The target was a PPOX class F420-dependent enzyme from the Terrabacteria group; the sequence shown may be a single domain of it. The binder was an 89-residue minibinder.

Target sequence: MTESTGLRLPPTAVDLIEGGPLGHVVTLNEDGSPHVTCVWVGIDDGDIFFASMFNYRKTKNLMRDARVALSVESLQFHGSGLRQYLTVTGRGEVVKGGAFDLIRKLANIYIAPGAEIPPAELKVHPGYVTRIHVEEIGGVGPWAGDPPKLPSK

Starting binder sequence: SEEDEAFDLDDKSVLKVLKVVASEADDLDDALEAISSFVEFMLSNEEDFGPDSESKERIIRVFREFKEELESDGDGAFIRFFINIPEEQ

Computed backbone of the complex, before any changes:
């Protein structure tokens, strides 16, 4: 029997992420300033992940300072009139290897079934996979509490 | 029948890979660093990328030409456009 030490995503948040939403990840530069970029996000073995074939700034940042935030947009509106979105804060664990296959799986969602991104030539490169260990979940949607009511317009 | 294949490293294949590598980057500096790193990887990985002098010269030439193209498009519009190709319905 294994014990979990982090927050588990509610099923509604998993459904959002598996649908290929637009996501932005925030990492911290060496001087503490924020770095923001778009990522394809997915669920692997219950964890939020993103991956890249190379050691880009977001990966270098996380190797130095694991603090991470993620915002994921939904196309749906809440009953309050606000657009739904998911926020997550936590710590990113970067692991070398496995990126090619995971990016191929994401490309089936974000581009098209059968998309060959990354191209086969990159298969031998290990790449980097970041797993997010969730500490807080927020935003507007079924994964969070109700927001303040907005005017009807 | 053949059971294994090495990658075909003609000019188009090298350029295709370099474009994908550049398109993952957030800005021009990331793109230039990433394509340089992958070229070094290809040149050192003889089993998969054909280590003969002709293959190495081709990789270096295509890399230099693509790098010059990226630097001449300094606002990164090429990279952003490539990343944002819309899905067809």
């Amino acid at each position: 029997m294994t014990e979990s030490t982090g927050l588990r995503l509610p099923p509604t948040a998993v459904d959002l992420i598996e649908g290929g939403p637009l996501g932005h990840v925030v990492t911290l530069n060496e001087d503490g300033s924020p770095h923001v970029t778009c990522v394809w996000v997915g669920i692997d073995d219950g964890d939020i992940f993103f991956a890249s074939m190379f050691n880009y700034r977001k990966t270098k940042n996380l190797m130095r300072d694991a603090r991470v935030a993620l915002s994921v947009e939904s196309l749906q509106f809440h009953g309050s009139g606000l657009r739904q979105y998911l926020t997550v804060t936590g710590r990113g664990e970067v692991v070398k290897g496995g990126a090619f296959d995971l990016i191929r799986k994401l490309a089936n969602i974000y581009i098209a079934p059968g998309a060959e991104i990354p191209p086969a030539e990159l298969k031998v490169h290990p790449g980097y996979v970041t797993r997010i260990h969730v500490e807080e979940i927020g935003g507007v949607g079924p994964w969070a509490g109700d927001p303040p009511k907005l005017p009807s317009k | 029948s053949e059971e294994d294949e090495a990658f075909d490293l003609d000019d188009k294949s090298v350029l295709k890979v370099l474009k994908v590598v550049a398109s993952e980057a957030d800005d021009l500096d990331d793109a230039l660093e990433a394509i340089s790193s992958f070229v070094e990887f290809m040149l050192s990985n003889e089993e998969d990328f054909g280590p003969d002098s002709e293959s190495k010269e081709r990789i270096i030439r295509v890399f230099r030409e693509f790098k010059e193209e990226l630097e001449s498009d300094g606002d990164g519009a090429f990279i952003r456009f490539f990343i944002n190709i819309p899905e067809e319905q």

The structures described here, like the changes in binding, were calculated by a model; none was observed in an experiment.

The site on the target combined a nonpolar surface (Met53, Phe54, Ile117, Pro118, Pro119, Leu122, Val124) with a basic patch (Arg57, Lys58, Lys60) and the polar residues His35 and Thr37. In the starting design, binder helix 1 placed Val17, Val20 and Val21 against the nonpolar surface, and the side chain of Glu24 hydrogen-bonded to Tyr56 and to the backbone of Met53. The following loop carried Ala25, Asp26 and Asp27. Helix 2 contributed Glu33, Ala34, Phe38 and Phe41, while the loop residues Phe7, Asp48 and Phe49 covered the region from Ala120 to Val124. This design was the first baseline. Each mutant was built on the baseline current at the time, and replaced it only if predicted to bind better.

## p.Phe7Tyr and p.Asp27Glu

Mutant: p.Phe7Tyr with p.Asp27Glu; predicted classification: affinity-reducing. The baseline was retained. In it, the loop residue Phe7 packed against target Ala120 and Glu121, and Asp27, in the loop after helix 1, formed a salt bridge with target Arg57. The model could not place the mutant reliably, so its new contacts are unknown. Tyrosine adds a polar hydroxyl and glutamate is longer at the same charge; either change may have fitted less well, and the pair does not show which mattered.

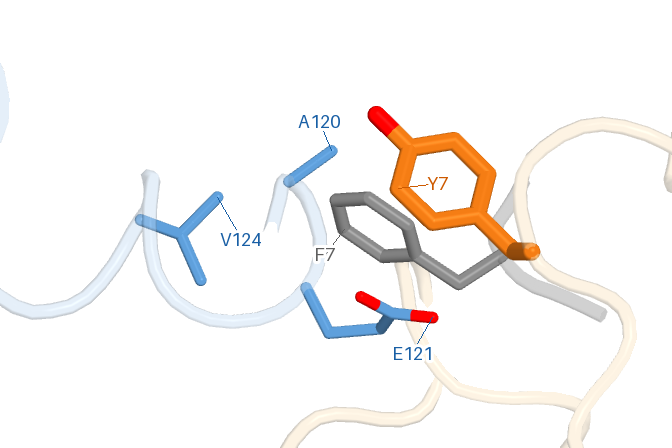
Close-up of p.Phe7Tyr near target Ala120, Glu121 and Val124, with the old side chain in gray, the new one in orange and the target residues in blue. Only one of the repeated predictions is pictured each time, with dashes for its possible hydrogen bonds; the text goes by what most predictions agree on, which may be fewer bonds.

## p.Ala25Val and p.Phe41Leu

Once p.Ala25Val and p.Phe41Leu were made, the interaction with the target was predicted to be undermined, and the baseline stood. Ala25 had rested on target Tyr56 from the loop after helix 1; Phe41, on helix 2, had packed on Val124 and His125. No dependable pose was obtained for the mutant. Leucine is nonpolar but lacks the flat aromatic ring of phenylalanine, which may have cost packing, though the bulkier valine could equally have contributed.

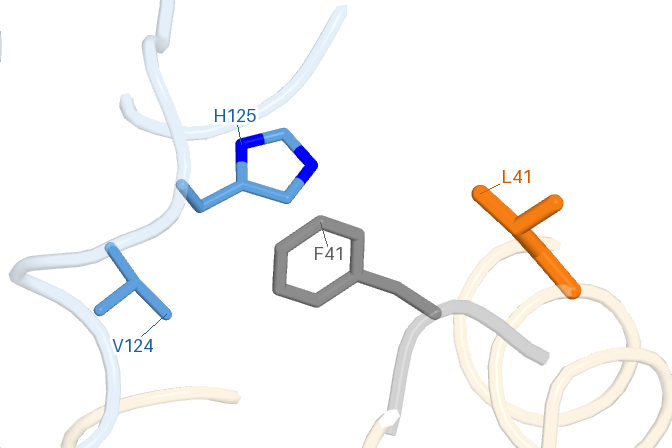
Close-up of p.Phe41Leu, laid onto the earlier design's pose, with target Val124 and His125.

## p.Glu24Leu and p.Glu33Asp

After p.Glu24Leu and p.Glu33Asp, the binder was predicted to show a loss in affinity relative to the baseline, which was kept. The helix 1 residue Glu24 had hydrogen-bonded through its side chain to target Tyr56 and to the backbone of Met53, and Glu33 on helix 2 had paired with Lys60. The mutant's position on the target remained uncertain. Leucine cannot form the hydrogen bonds of Glu24, a likely contributor; the shorter aspartate may also have reached Lys60 less well.

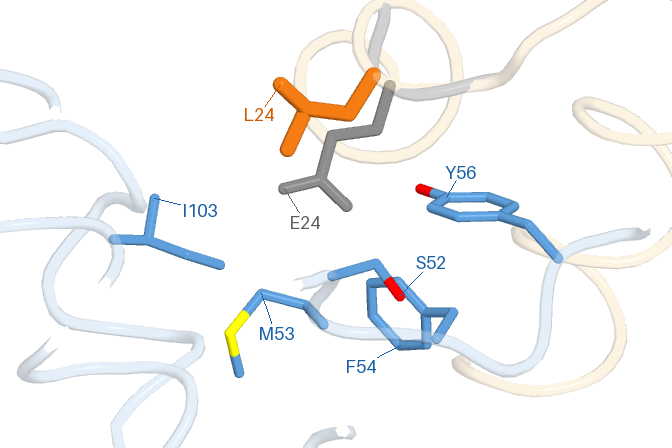
Close-up of p.Glu24Leu with target Ser52, Met53, Phe54, Tyr56 and Ile103.

## p.Glu24Tyr and p.Asp48Pro

Mutant: p.Glu24Tyr with p.Asp48Pro; predicted classification: affinity-reducing. The baseline did not change. It had Glu24 bonded to Tyr56 and the backbone of Met53, and Asp48, in the loop after helix 2, packed on target Val124. The predicted complex was too uncertain to read contacts from. Tyrosine can hydrogen-bond but has no negative charge and is much bulkier, so it may have been a poor replacement for Glu24. Proline's rigid backbone was another possible cause.

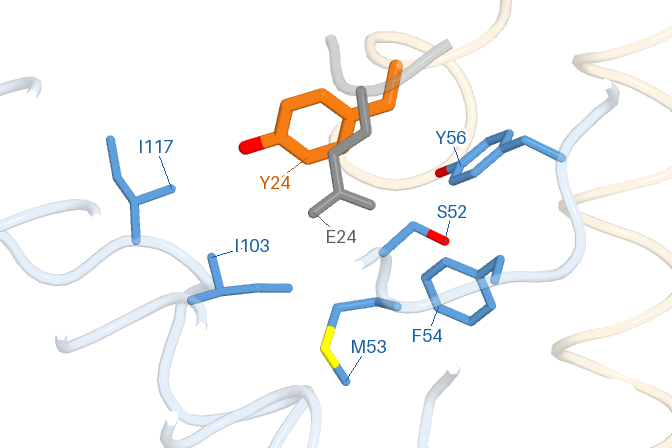
Close-up of p.Glu24Tyr with target Ser52, Met53, Phe54, Tyr56, Ile103 and Ile117.

## p.Asp27Met and p.Phe49Ile

With p.Asp27Met and p.Phe49Ile in place, the interaction with the target was predicted to be undermined, so neither substitution was carried forward. Asp27 had held its salt bridge with target Arg57, and the loop residue Phe49 had packed on Val124. The mutant had no trustworthy placement. Methionine is uncharged and could not keep the salt bridge, a plausible source of the loss, but the exchange of an aromatic ring for isoleucine was not tested separately.

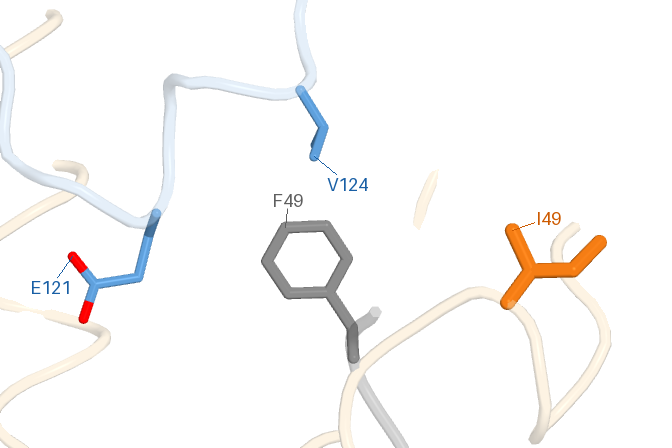
Close-up of p.Phe49Ile, laid onto the earlier design's pose, with target Glu121 and Val124.

## p.Ala25Phe and p.Asp26Leu

After p.Ala25Phe and p.Asp26Leu, the binder was predicted to show a loss in affinity relative to the baseline, which remained in use. These neighbors sat in the loop after helix 1: Ala25 against target Tyr56, and Asp26 hydrogen-bonded to His35 and Thr37. The model did not settle on a pose for the mutant. Leucine has no polar group with which to replace those hydrogen bonds, which may explain part of the loss; the large phenylalanine beside it prevents a firmer assignment.

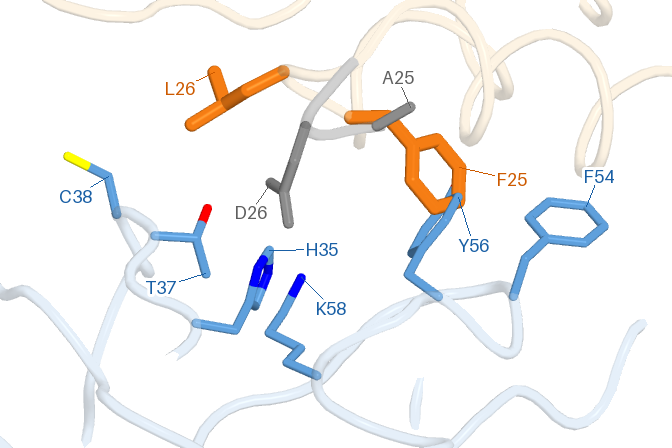
Close-up of p.Asp26Leu and p.Ala25Phe, laid onto the earlier design's pose, with target His35, Thr37, Cys38, Phe54, Tyr56 and Lys58.

## p.Phe7Trp and p.Glu87Leu

Mutant: p.Phe7Trp with p.Glu87Leu; predicted classification: affinity-reducing. The baseline was left as it was. Phe7 had packed on target Ala120 and Glu121, while Glu87, near the binder's C-terminus, had packed on Ile111. Contacts in the mutant could not be assigned with confidence. Tryptophan keeps the aromatic character but is larger, so it may have been too big for the space Phe7 filled; the contribution of p.Glu87Leu is unknown.

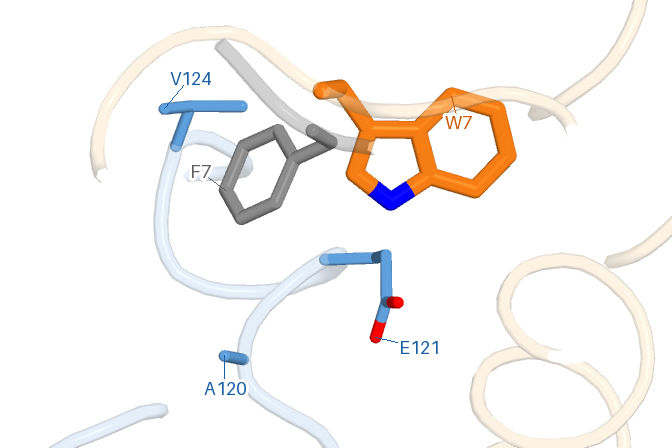
Close-up of p.Phe7Trp with target Ala120, Glu121 and Val124, laid onto the earlier design's pose.

## p.Val20Phe and p.Phe38Ala

Once p.Val20Phe and p.Phe38Ala were made, the interaction with the target was predicted to be greatly strengthened, and this mutant became the new baseline. On helix 1, Val20 had touched only target Pro119; Phe20 packed on Met53, Ile117, Pro118, Pro119 and Leu122. On helix 2, Phe38 had packed on Phe54, Leu122 and His125, of which Ala38 kept only Phe54. Elsewhere, binder Lys16 gained a salt bridge with Glu121, Ser37 reached Phe54 and Phe41 reached Leu122, while Val21 lost Leu122 and Phe49 lost Val124. The larger aromatic side chain probably helped by covering more nonpolar surface, but the two substitutions were not separated.

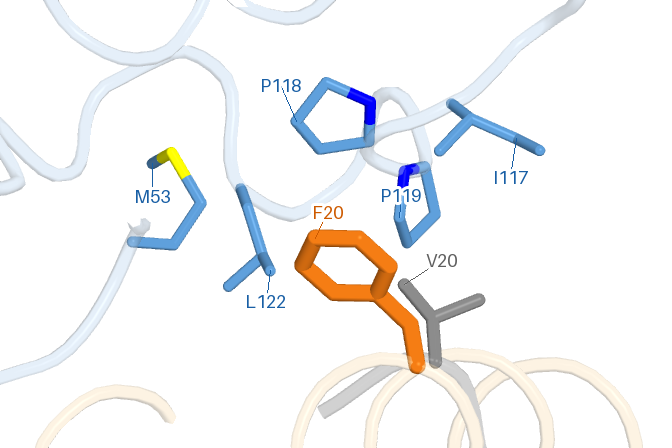
Close-up of p.Val20Phe with target Met53, Ile117, Pro118, Pro119 and Leu122.

## p.Phe20Leu and p.Ile83Thr

After p.Phe20Leu and p.Ile83Thr, the binder was predicted to show a large loss in affinity relative to the baseline, which was retained. Phe20 had spanned target Met53, Ile117, Pro118, Pro119 and Leu122; Leu20 packed on Pro118 alone. Ile83, on helix 4, had no steady contact with the target before or after substitution. The smaller, non-aromatic leucine probably left nonpolar surface uncovered, although an indirect effect of p.Ile83Thr cannot be excluded.

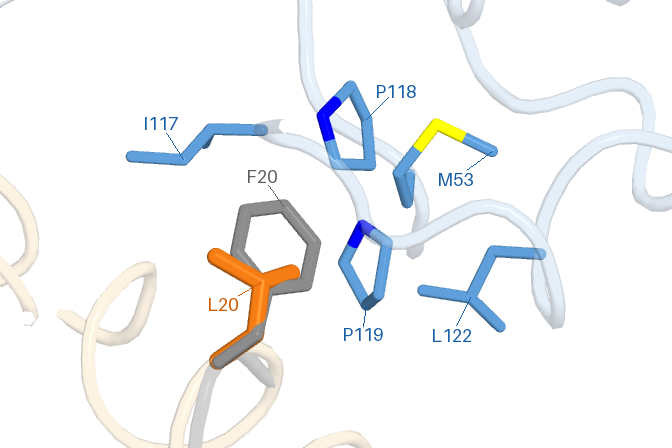
Close-up of p.Phe20Leu with target Met53, Ile117, Pro118, Pro119 and Leu122.

## p.Phe20Tyr and p.Arg58Lys

Mutant: p.Phe20Tyr with p.Arg58Lys; predicted classification: affinity-neutral. The baseline was not replaced. Tyr20 packed on the same target residues as Phe20: Met53, Ile117, Pro118, Pro119 and Leu122. Binder residue 58, on helix 3, made no steady contact with the target as either arginine or lysine. Both side chains at position 20 are large and aromatic, which probably explains why the added hydroxyl made little difference.

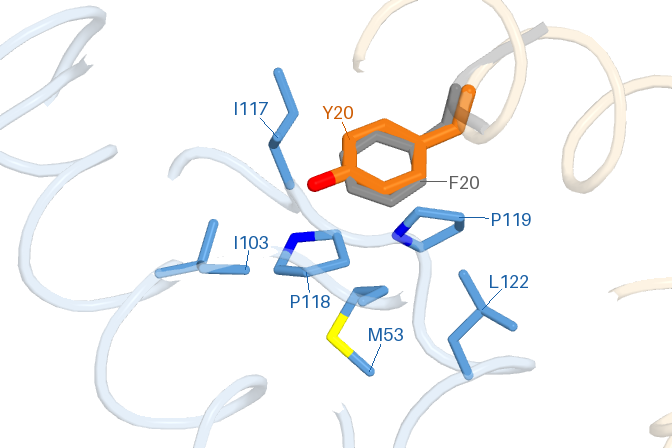
Close-up of p.Phe20Tyr with target Met53, Ile103, Ile117, Pro118, Pro119 and Leu122.

## p.Asp48Glu and p.Phe82Leu

With p.Asp48Glu and p.Phe82Leu, the interaction with the target was predicted to be preserved as in the baseline, which stayed in place. In that design Asp48 made only marginal contact with target Val124, and Glu48 made none that was steady. Phe82, on helix 4, did not touch the target steadily, nor did Leu82. Little contact was at stake at either position, consistent with the small effect.

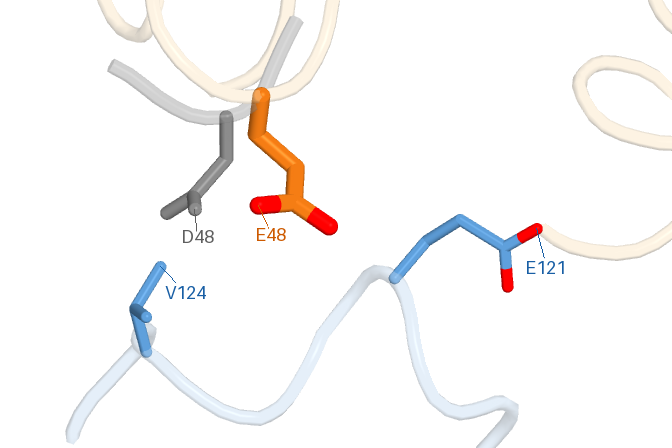
Close-up of p.Asp48Glu with target Glu121 and Val124.

## p.Leu9Glu and p.Asp26Glu

After p.Leu9Glu and p.Asp26Glu, the binder was predicted to show parity in affinity with the baseline, which was kept. In the baseline, Asp26 packed on target His35 and Thr37, hydrogen-bonded to Thr37 and formed a salt bridge with Lys58. Glu26 kept the salt bridge, moved its hydrogen bonding to His35 and the backbone of Lys58, and packed on Thr37, Arg57 and Lys58. Leu9, in the N-terminal loop, lost a marginal contact with Glu121, while binder Ser13 gained a hydrogen bond to that residue. The retained negative charge probably suited the basic patch.

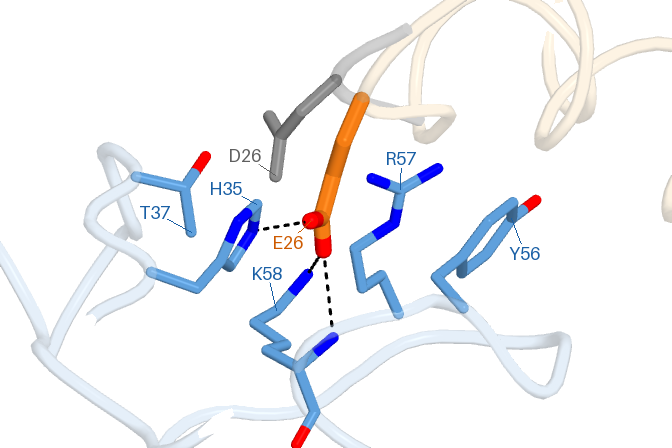
Close-up of p.Asp26Glu with target His35, Thr37, Tyr56, Arg57 and Lys58.

## p.Val21Ser and p.Phe41Leu

Mutant: p.Val21Ser with p.Phe41Leu; predicted classification: strongly affinity-reducing. The baseline was unchanged. Position 21, on helix 1, still packed on target Phe54 and kept its backbone hydrogen bond to Tyr56; position 41 still packed on Leu122, Val124 and His125. Elsewhere, Val17 gained Pro119 and Ala34 gained Phe54, but Lys16 lost its salt bridge with Glu121 and Phe49 lost its packing on that residue. The contacts at the substituted positions do not explain the size of the loss. The missing salt bridge may have contributed.

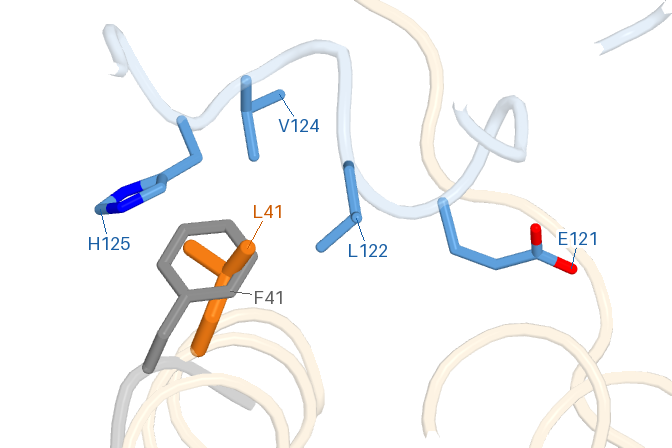
Close-up of p.Phe41Leu with target Glu121, Leu122, Val124 and His125.

## p.Leu9Arg and p.Glu33Gln

Once p.Leu9Arg and p.Glu33Gln were made, the interaction with the target was predicted to be preserved as in the baseline, which was retained. On helix 2, Glu33 had formed a salt bridge with target Lys60; Gln33 made a hydrogen bond to the same lysine. Arg9 did not keep the slight contact of Leu9 with Glu121, although Ser13 gained a hydrogen bond there. Glutamine matches glutamate in size and remains polar, which may be why losing the charge cost little.

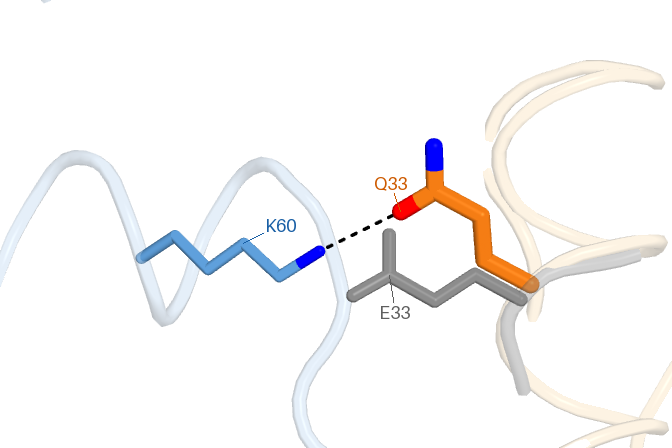
Close-up of p.Glu33Gln with target Lys60.

## p.Val17Asn and p.Ala25Gln

After p.Val17Asn and p.Ala25Gln, the binder was predicted to show a large loss in affinity relative to the baseline, which stood. Val17, on helix 1, had packed on target Glu121 and Leu122, and Ala25 on Tyr56. No reliable arrangement of the mutant emerged. Both substitutions replaced a nonpolar side chain with a larger, polar one, which was probably unfavorable in at least one of these packed positions; the pair does not show which.

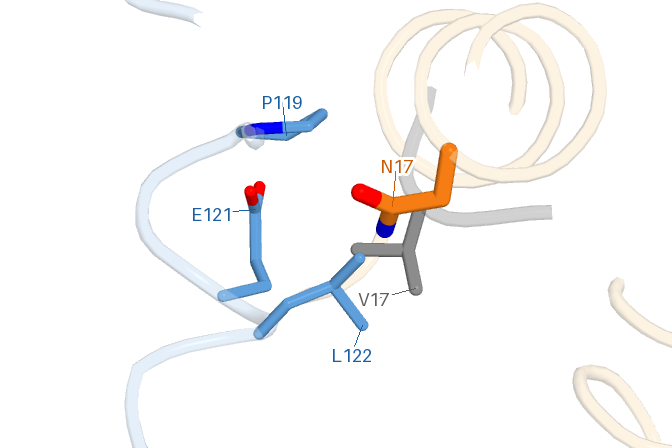
Close-up of p.Val17Asn with target Pro119, Glu121 and Leu122.

## p.Phe20Leu and p.Asp26Thr

Mutant: p.Phe20Leu with p.Asp26Thr; predicted classification: strongly affinity-reducing. Neither substitution entered the baseline. There, Phe20 covered target Met53, Ile117, Pro118, Pro119 and Leu122, and Asp26 contacted His35 and Thr37 and formed a salt bridge with Lys58. The mutant's binding pose was unresolved. Leucine offers less nonpolar surface than phenylalanine, and threonine has no charge for Lys58, so both may have contributed.

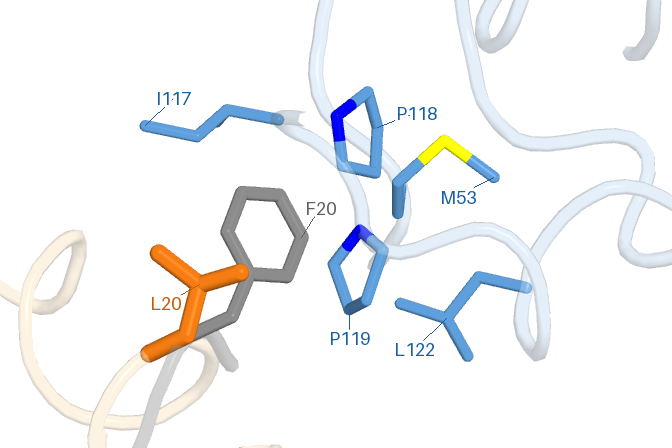
Close-up of p.Phe20Leu with target Met53, Ile117, Pro118, Pro119 and Leu122.

## p.Lys16Arg and p.Asn84Asp

With p.Lys16Arg and p.Asn84Asp, the interaction with the target was predicted to be preserved as in the baseline, which remained in use. Arg16, on helix 1, packed on target Pro119 and held the salt bridge with Glu121, just as Lys16 had. Asn84, on helix 4, had only grazed target Leu22 and Trp40, and Asp84 made no steady contact. The shared positive charge of lysine and arginine probably accounts for the similar result.

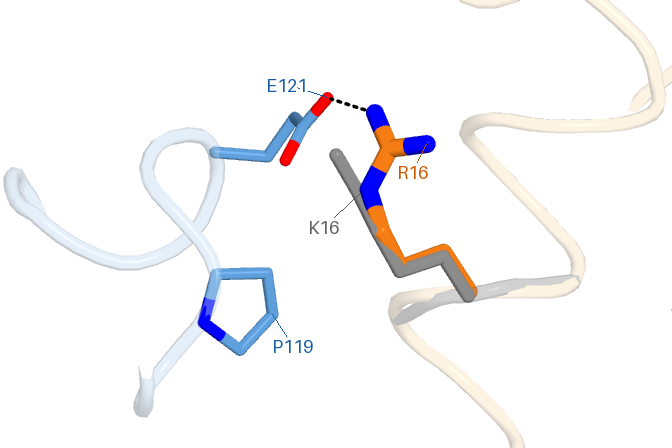
Close-up of p.Lys16Arg with target Pro119 and Glu121.

## p.Asp48His and p.Phe49Tyr

After p.Asp48His and p.Phe49Tyr, the binder was predicted to show a gain in affinity over the baseline, and the mutant replaced it. In the loop after helix 2, Asp48 had made only marginal contact with target Val124, whereas His48 packed on it. Phe49 had packed on Glu121; Tyr49 hydrogen-bonded through its side chain to the backbone of Glu121 and packed on Val124. Phe7 also gained Val124, while Phe41 lost Leu122. Tyrosine's hydroxyl, absent from phenylalanine, probably allowed the added hydrogen bond, but the shares of the two substitutions remain unknown.

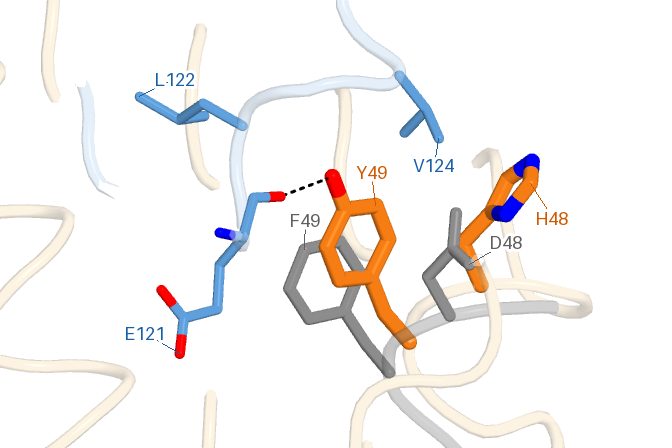
Close-up of p.Phe49Tyr and p.Asp48His with target Glu121, Leu122 and Val124.

## Overall best design

The last mutant was the overall best, with predicted binding far better than that of the starting design. It carried p.Val20Phe, p.Phe38Ala, p.Asp48His and p.Phe49Tyr.

Final binder sequence: SEEDEAFDLDDKSVLKVLKFVASEADDLDDALEAISSAVEFMLSNEEHYGPDSESKERIIRVFREFKEELESDGDGAFIRFFINIPEEQ

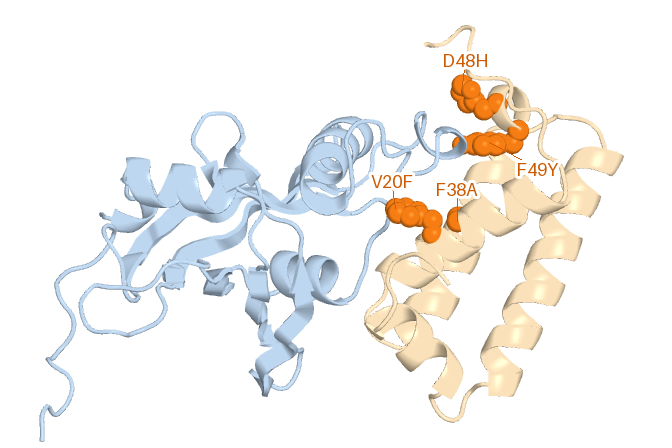
The whole final complex, with the target in pale blue, the binder in pale orange and the side chains that differ from the start as orange spheres.

## What this target wants from a binder

The predictions favored a large aromatic side chain at binder position 20, set against target Met53, Ile117, Pro118, Pro119 and Leu122. Phenylalanine and tyrosine performed alike there, whereas leucine appeared only in mutants with large predicted losses. Phe7 and Phe41 also seem best kept, since every replacement tried fell in a weaker mutant, though always beside a second substitution. With the same caveat, Val17 and Val21 should stay nonpolar and Ala25 small.

Facing the basic patch, the predictions favored acidic side chains at positions 26 and 27: aspartate or glutamate at 26, and aspartate at 27, where glutamate appeared in a weaker mutant. Glutamate or glutamine served at 33, opposite Lys60. Glu24 should be retained for its hydrogen bonds to Tyr56 and the backbone of Met53. At position 16, either lysine or arginine could pair with Glu121.

Histidine at 48 and tyrosine at 49 were favored as a pair near Glu121 and Val124; their separate effects are unresolved. Position 9 tolerated leucine, glutamate and arginine in the combinations tried.

The main things to avoid are shrinking the aromatic at position 20, removing the negative charge at 26 or 27, and placing polar side chains at 17 or 25. Because substitutions were made in pairs, most of these preferences are inferences that single substitutions would need to test.